Client: A tyrosine on one of the target's strands meets both CDR2 and CDR3 of my nanobody. The target is a nuclear transport factor 2 family protein from Cyanophyceae.

Target sequence: MLPATELRTLIKIAADACQTKNAKAFASLFTATGELIIPGYRFVGKEEIEQVTHSYLGACESVTITIQRIIVEGNQAVVEWVWSSVEKETGKQTYAENAIVVNFKAGAIARWREYSDKKTVNRKP

Starting nanobody: QVQLQESGGGLVQAGGSLRLSCAASGNILGLSLFGWYRQAPGKEREFVASILSKHNIKYADSVKGRFTISRDNAKNTVYLQMNSLKPEDTAVYYCAVTPLYDVLLGDDFGYWGQGTQVTVSS

A model of the two together, with the target as the first chain:
């Protein structure tokens, strides 16, 4: 069982990887069979997770994440964070309030399941 | 803009096989969701299969076990292998695509092909 401080650190590294648009760094936090789950889609293993993360972050001009709260219990955590991004091609701004259930195994992310309340607010004329 | 061209349709006997292809051209931005839909005369267009990635493949119940969707990223081409064809599979088959970013925002397919006819005779 890992210390809560170590689990919090992994979550902060994940947020930083997204903000710096570093899909490789994000995917590296997962186990070999780790799962990234978002509404309607499930990605399994580092290669698929890197591919989808690279494609999504690559469409963004900017990404800002504000961690609101991290609740740790055993080998799992619940993260509340705010995601703000701007799409390169359209200038469309996305604001999402996310709850993320993270399961850890042997110091890595075994499952990252996102629940999102998304609001797309602006589009460049 | 993205353009889609379906091919591989035709007339086939029941129990036979066909392979449909959908070649995508234009500005395709990274990973995209591809889908196959079909429309029989007098019926609404219905979902057949979709592929985003290795673990994100979906099929309509009516085609599971008989149809296989796949993609060749180097050719920007998606395929629909149709085995054990039935007269009920007779329809115009349409390819569709939408970029990953729009998929994750909940958008429907943005680009559609012109369709290819599949006719399965008894």
């Amino acid at each position: 069982m890992l210390p809560a401080t170590e689990l919090r650190t992994l979550i902060k590294i994940a947020a930083d990887a997204c903000q710096t648009k570093n899909a490789k760094a994000f995917a590296s936090l997962f186990t070999a069979t780790g799962e990234l789950i978002i509404p309607g889609y499930r990605f399994v293993g580092k290669e698929e997770i890197e591919q989808v993360t690279h494609s999504y972050l690559g469409a963004c001009e900017s990404v800002t994440i504000t961690i609101q709260r991290i609740i740790v219990e055993g080998n799992q955590a619940v993260v509340e964070w705010v995601w703000s991004s701007v799409e390169k091609e359209t200038g469309k701004q996305t604001y999402a309030e996310n709850a993320i259930v993270v399961n850890f195994k042997a110091g890595a992310i075994a499952r990252w399941r996102e629940y999102s309340d998304k609001k797309t607010v602006n589009r460049k004329p | 803009q993205v353009q889609l061209q379906e091919s591989g349709g035709g007339l086939v006997q029941a129990g036979g096989s066909l392979r449909l292809s959908c070649a995508a051209s234009g500005n395709i931005l990274g990973l995209s969701l591809f889908g196959w839909y079909r429309q029989a005369p007098g019926k609404e267009r219905e979902f057949v299969a979709s592929i985003l990635s290795k673990h994100n493949i979906k099929y309509a119940d009516s085609v599971k076990g008989r149809f296989t969707i796949s993609r060749d990223n180097a050719k920007n081409t998606v395929y629909l292998q149709m085995n054990s064809l039935k007269p009920e599979d007779t329809a115009v088959y349409y390819c569709a695509v939408t970029p990953l970013y729009d998929v994750l925002l909940g958008d429907d397919f943005g680009y559609w092909g012109q369709g290819t006819q599949v006719t399965v005779s008894s």

Consultant: That is target Y41, in a site built from strands, helices and loops. Numbering runs sequentially along each chain, with no antibody scheme, and every mutation is in the nanobody. All structures and binding effects here are computed predictions, not measurements.

Client: V103 in CDR3 rests against that tyrosine. Is the target predicted to be bound less tightly after V103→M?

Consultant: Yes, less tightly. Methionine still touches target Y41, but binder L104 no longer does. The longer side chain probably crowds its neighbour. The starting design remains the current lead.

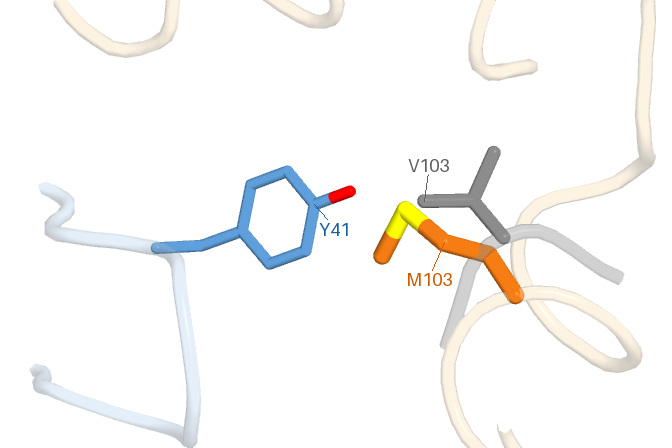
V103→M beside target Y41, with the old side chain gray, the new one orange and target residues blue. These views use one predicted model apiece and draw its polar contacts as dashes; the text counts only contacts that most of the models share.

Client: N56 in CDR2 lies against target Y41 and F43 and hydrogen-bonds to the backbone of R42. Is N56→R an upgrade?

Consultant: No, a large predicted downgrade, with no reliable binding pose. Arginine is plausibly too long to make the short amide's backbone bond.

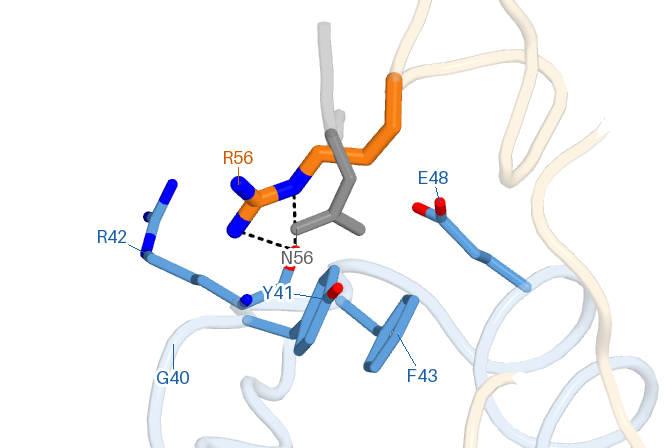
N56→R with target Y41, R42 and F43.

Client: S53, also in CDR2, touches and hydrogen-bonds to target E48. Does S53→H compromise binding?

Consultant: Yes, severely, in the prediction. Histidine still touches E48 but bonds to target Q51 instead, and binder L100 loses target Y56. The ring may not fit where a small hydroxyl serves the glutamate.

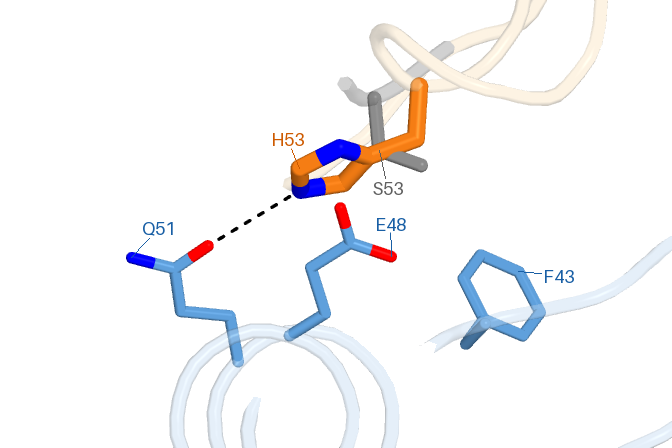
S53→H with target F43, E48 and Q51.

Client: Back at N56 and its bond to the target's R42 backbone, should N56→D keep, gain or lose binding?

Consultant: It is likely to lose a great deal, and no dependable pose emerges. Aspartate matches asparagine in size, but cannot donate a hydrogen bond and brings negative charge near target E48. Either could matter.

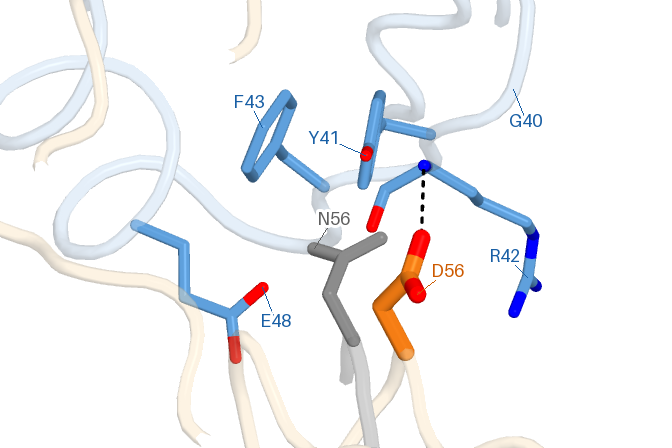
N56→D with target Y41, R42, F43 and E48.

Client: L52 in CDR2 sits against target Y41 and F43. Does the modelled grip loosen with L52→M?

Consultant: Yes, it loosens. Methionine touches the same rings, so the contacts don't explain the loss. Perhaps branched, less flexible leucine fits them more snugly.

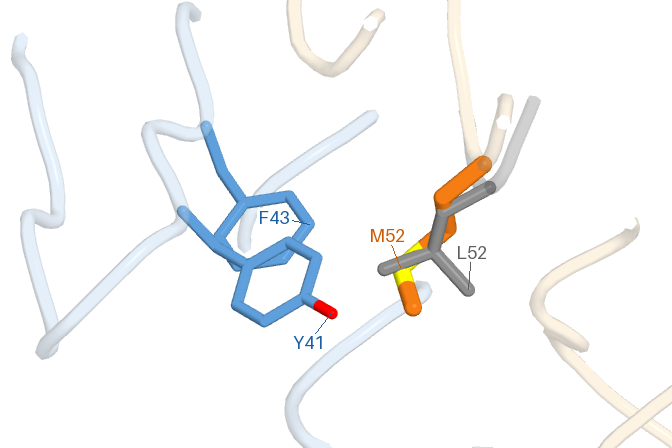
L52→M with target Y41 and F43.

Client: Y101 in CDR3 touches target Y56, A59 and E87 and hydrogen-bonds to T94. Is Y101→W a step up?

Consultant: No, a predicted step down. Tryptophan keeps the packing but drops the T94 bond, and binder L100 loses target Y56. Tyrosine's smaller ring and hydroxyl seem better suited here.

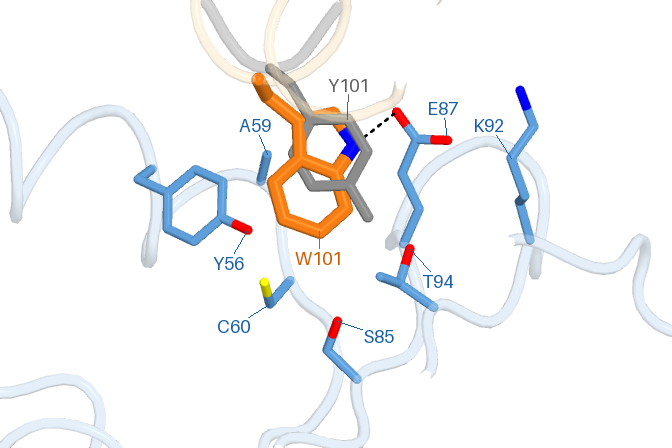
Y101→W with target Y56, A59, E87 and T94.

Client: Returning to S53, the partner of target E48, does S53→K hurt binding relative to the current lead?

Consultant: Yes, it is predicted to hurt badly. Despite its complementary charge, lysine only rests against E48 and bonds to target Q51. Binder L33 gains contact with target Y41, and binder L105 with target T94, but binder L100 again loses target Y56. As with histidine, a larger side chain apparently disturbs the fit.

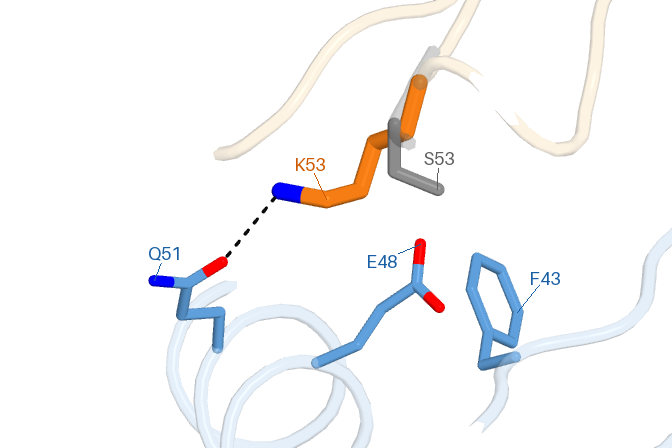
S53→K with target F43, E48 and Q51.

Client: N56 touches the aromatic target residues Y41 and F43. What is the forecast for N56→I?

Consultant: A heavy loss of binding, with no trustworthy pose. Isoleucine might suit the rings, but its side chain cannot hydrogen-bond to the target's R42 backbone, which is probably the greater need.

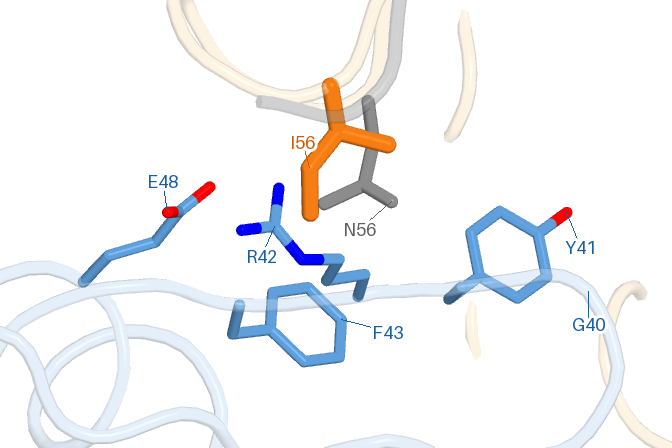
N56→I, laid onto the earlier design's pose, with target Y41, R42 and F43.

Client: L105 in CDR3 leans on target K92. Is binding expected to weaken after L105→G?

Consultant: No, it is expected to tighten, and this mutant becomes the current lead. Glycine makes no lasting target contact, so no new interaction explains the gain. Leucine may simply be a poor match for these polar surroundings.

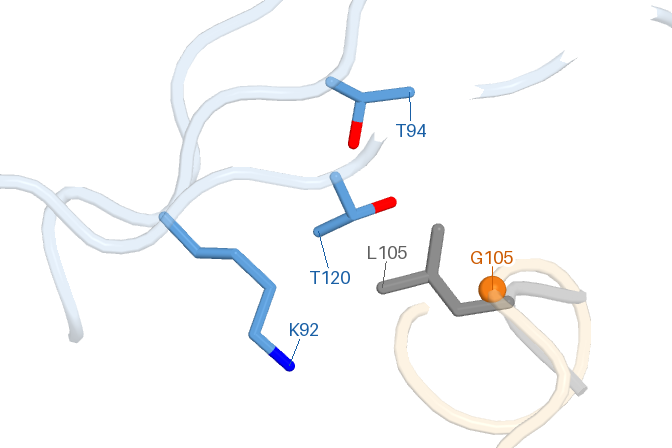
L105→G with target K92, T94 and T120.

Client: With G105 in place, L33 in CDR1 only grazes target Y41. Is L33→F an upgrade?

Consultant: No, a major predicted downgrade. Phenylalanine does settle against Y41, but binder K54 and H55 lose their backbone hydrogen bonds to target E48. The added contact seems to come at the expense of CDR2's position.

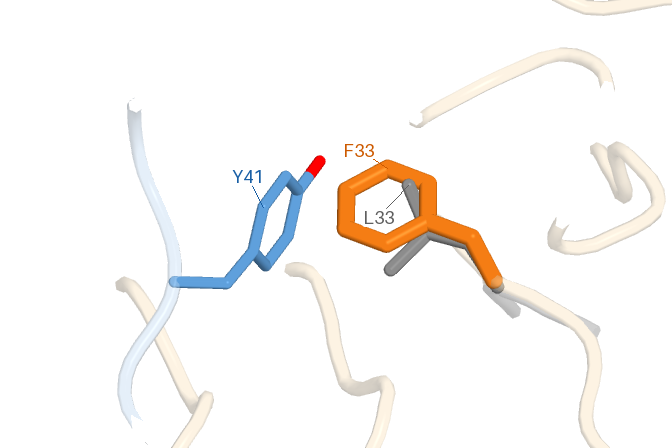
L33→F beside target Y41.

Client: G30 in CDR1 just brushes target S55. Does G30→S compromise binding?

Consultant: Yes, the prediction is weaker. Serine finds no stable target contact, binder S53 stops packing against target E48, and the K54 and H55 backbone bonds to it disappear. Glycine may permit a loop shape that supports neighbouring CDR2.

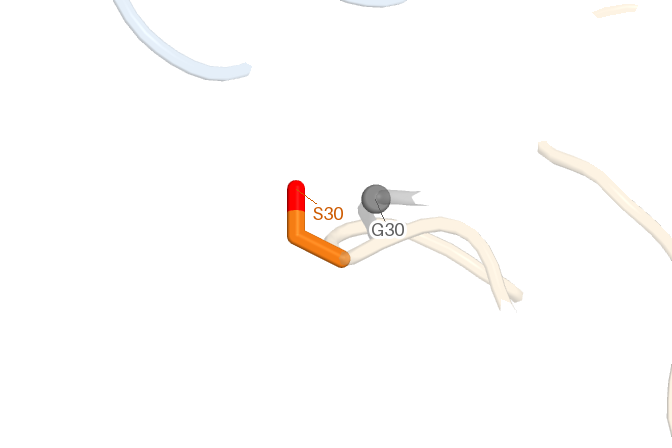
G30→S, with the old binder laid onto the new pose and no target residue close enough to draw.

Client: Take L33 again, at the fringe of target Y41. Should L33→Y keep, gain or lose binding?

Consultant: It is likely to keep about the same binding, so the current lead stays. Tyrosine packs against Y41, the CDR2 backbone bonds survive, and binder N56 gains a hydrogen bond to target E48. Ring size alone therefore cannot explain the phenylalanine result. The hydroxyl may favor a different placement.

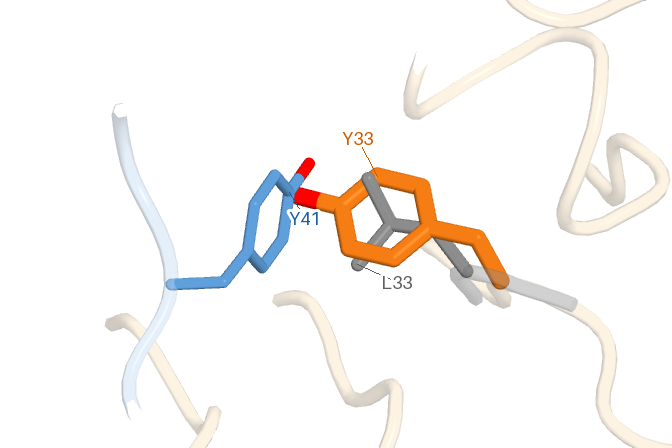
L33→Y beside target Y41.

Client: L31 in CDR1 touches target V52, and its backbone bonds to target S55. Is the predicted hold weaker after L31→D?

Consultant: Yes, far weaker. Aspartate touches and hydrogen-bonds to S55 but abandons V52. Target E48 also loses its packing with binder S53 and its bonds to the K54 and H55 backbone. A hydrophobic contact on this helix probably helps seat both loops.

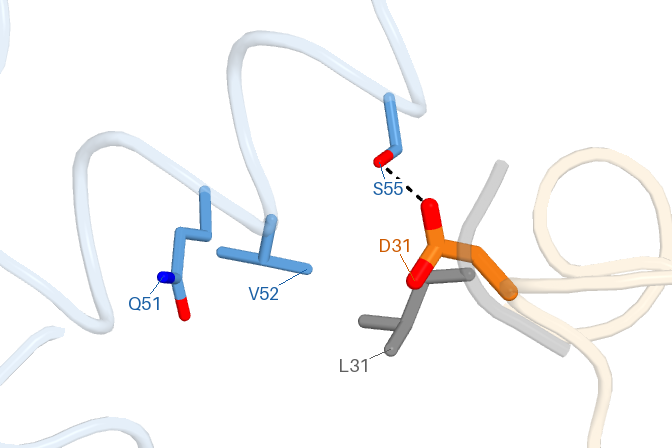
L31→D with target Q51, V52 and S55.

Client: K54 in CDR2 bonds to target E48 through its backbone. Is K54→G an improvement?

Consultant: No, a predicted setback. Glycine scarcely reaches E48, and binder H55 loses its backbone bond too. A new bond from the binder's G105 backbone to target T120 doesn't compensate. Glycine likely makes the turn too flexible, and losing a positive charge near E48 may contribute.

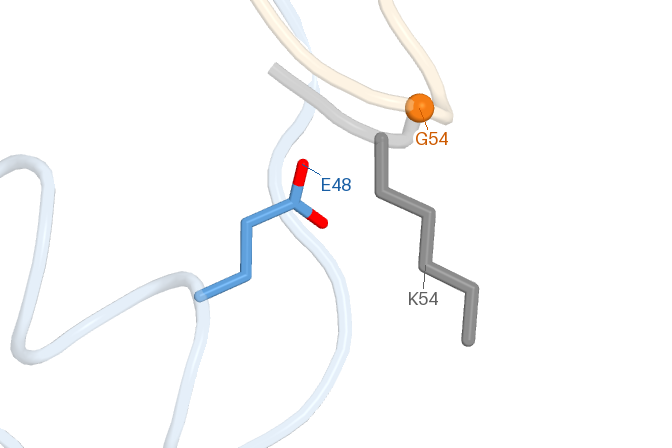
K54→G beside target E48.

Client: L100 in CDR3 contacts target V52, S55 and Y56. Does L100→V compromise binding?

Consultant: No, it is a predicted improvement, and joins G105 in the current lead. Valine touches only S55, so the contacts alone don't account for the gain. A shorter side chain may let CDR3 sit more comfortably against the helix.

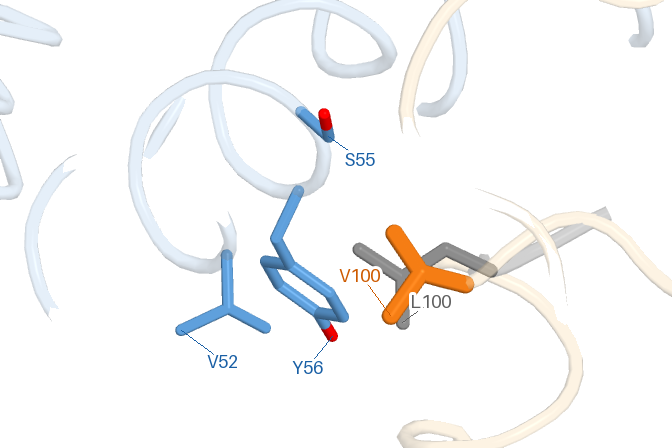
L100→V with target V52, S55 and Y56.

Client: L29 in CDR1 has no consistent target contact. Where does L29→F leave binding?

Consultant: Likely about where it is. Phenylalanine reaches target G58, and binder Y101 gains a hydrogen bond to target S85, but these apparently add little. The mutation is not carried forward.

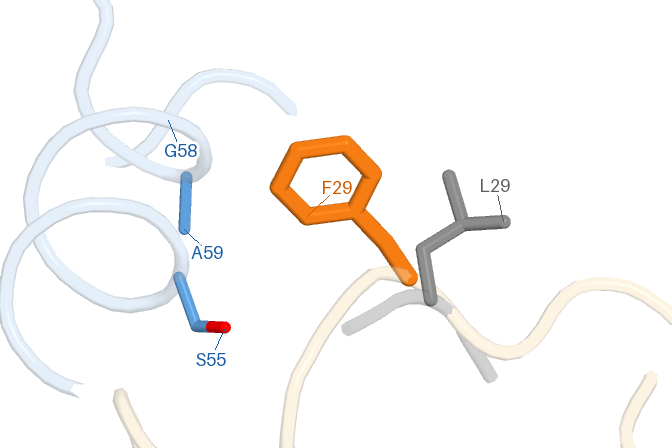
L29→F with target S55, G58 and A59.

Client: In the current lead, N56 touches target Y41 and bonds to the R42 backbone. Is the target held less tightly after N56→W?

Consultant: Yes, much less tightly by prediction, and the pose is uncertain. Arginine, aspartate, isoleucine and tryptophan all fare badly, suggesting that this spot needs both asparagine's small size and its neutral amide.

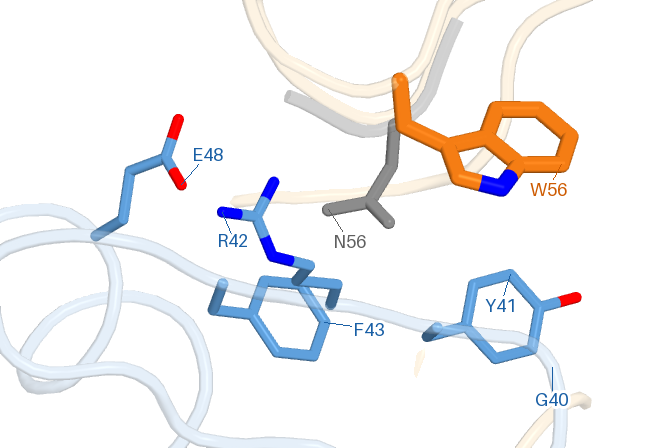
N56→W with target Y41, R42 and F43.

Client: G105 makes only glancing contact with target K118. Is G105→H an upgrade?

Consultant: Yes, a predicted upgrade, and the new current lead. Histidine hydrogen-bonds to target Y56 and T120 and packs against Y56 and T94. Binder Y101 loses target C60, and binder D107 loses its salt bridge to target K92, but the exchange appears worthwhile. The position evidently has room for a side chain, and a polar ring can engage hydroxyl groups as leucine cannot.

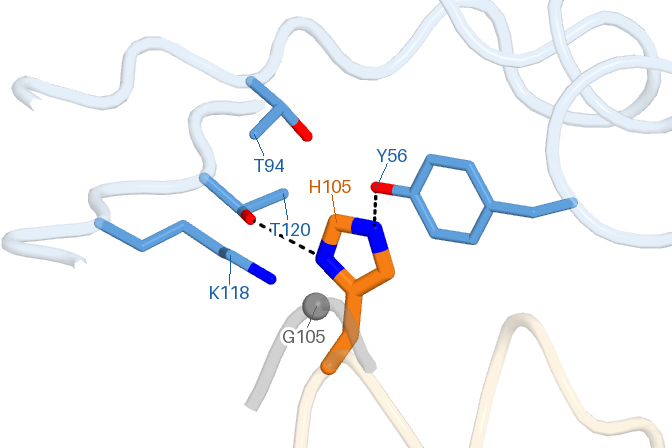
G105→H with target Y56, T94, K118 and T120.

Client: Which design is best overall?

Consultant: The one carrying L100→V/L105→H. It is predicted to bind far better than the start, with a confidently modelled interface.

Final nanobody: QVQLQESGGGLVQAGGSLRLSCAASGNILGLSLFGWYRQAPGKEREFVASILSKHNIKYADSVKGRFTISRDNAKNTVYLQMNSLKPEDTAVYYCAVTPVYDVLHGDDFGYWGQGTQVTVSS

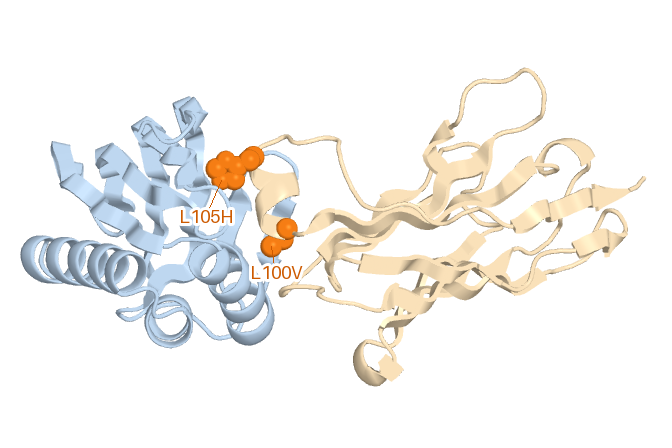
The final complex, target pale blue and binder pale orange, with the changed side chains V100 and H105 as orange spheres.

Client: What does this target want from a binder?

Consultant: The predictions favor a precisely fitted CDR2. That means leucine at 52 against target Y41 and F43, a small hydroxyl at 53 for target E48, and asparagine at 56 for the target's R42 backbone. Binder K54 and H55 should keep their backbone bonds to E48, with CDR1 supplying glycine at 30 and hydrophobic L31 against target V52.

In CDR3, they favor compact valines at 100 and 103, tyrosine at 101 against target Y56, A59 and E87, and a hydrogen-bonding histidine at 105. Binder L104, never mutated here, contacts target I38, Y41 and Y56.

They disfavor replacing N56, enlarging S53, putting aspartate at 31, phenylalanine at 33 or glycine at 54, and substituting methionine at 52 or 103 or tryptophan at 101. Extra contacts alone are a poor guide, especially when CDR2 loses its hold on target E48.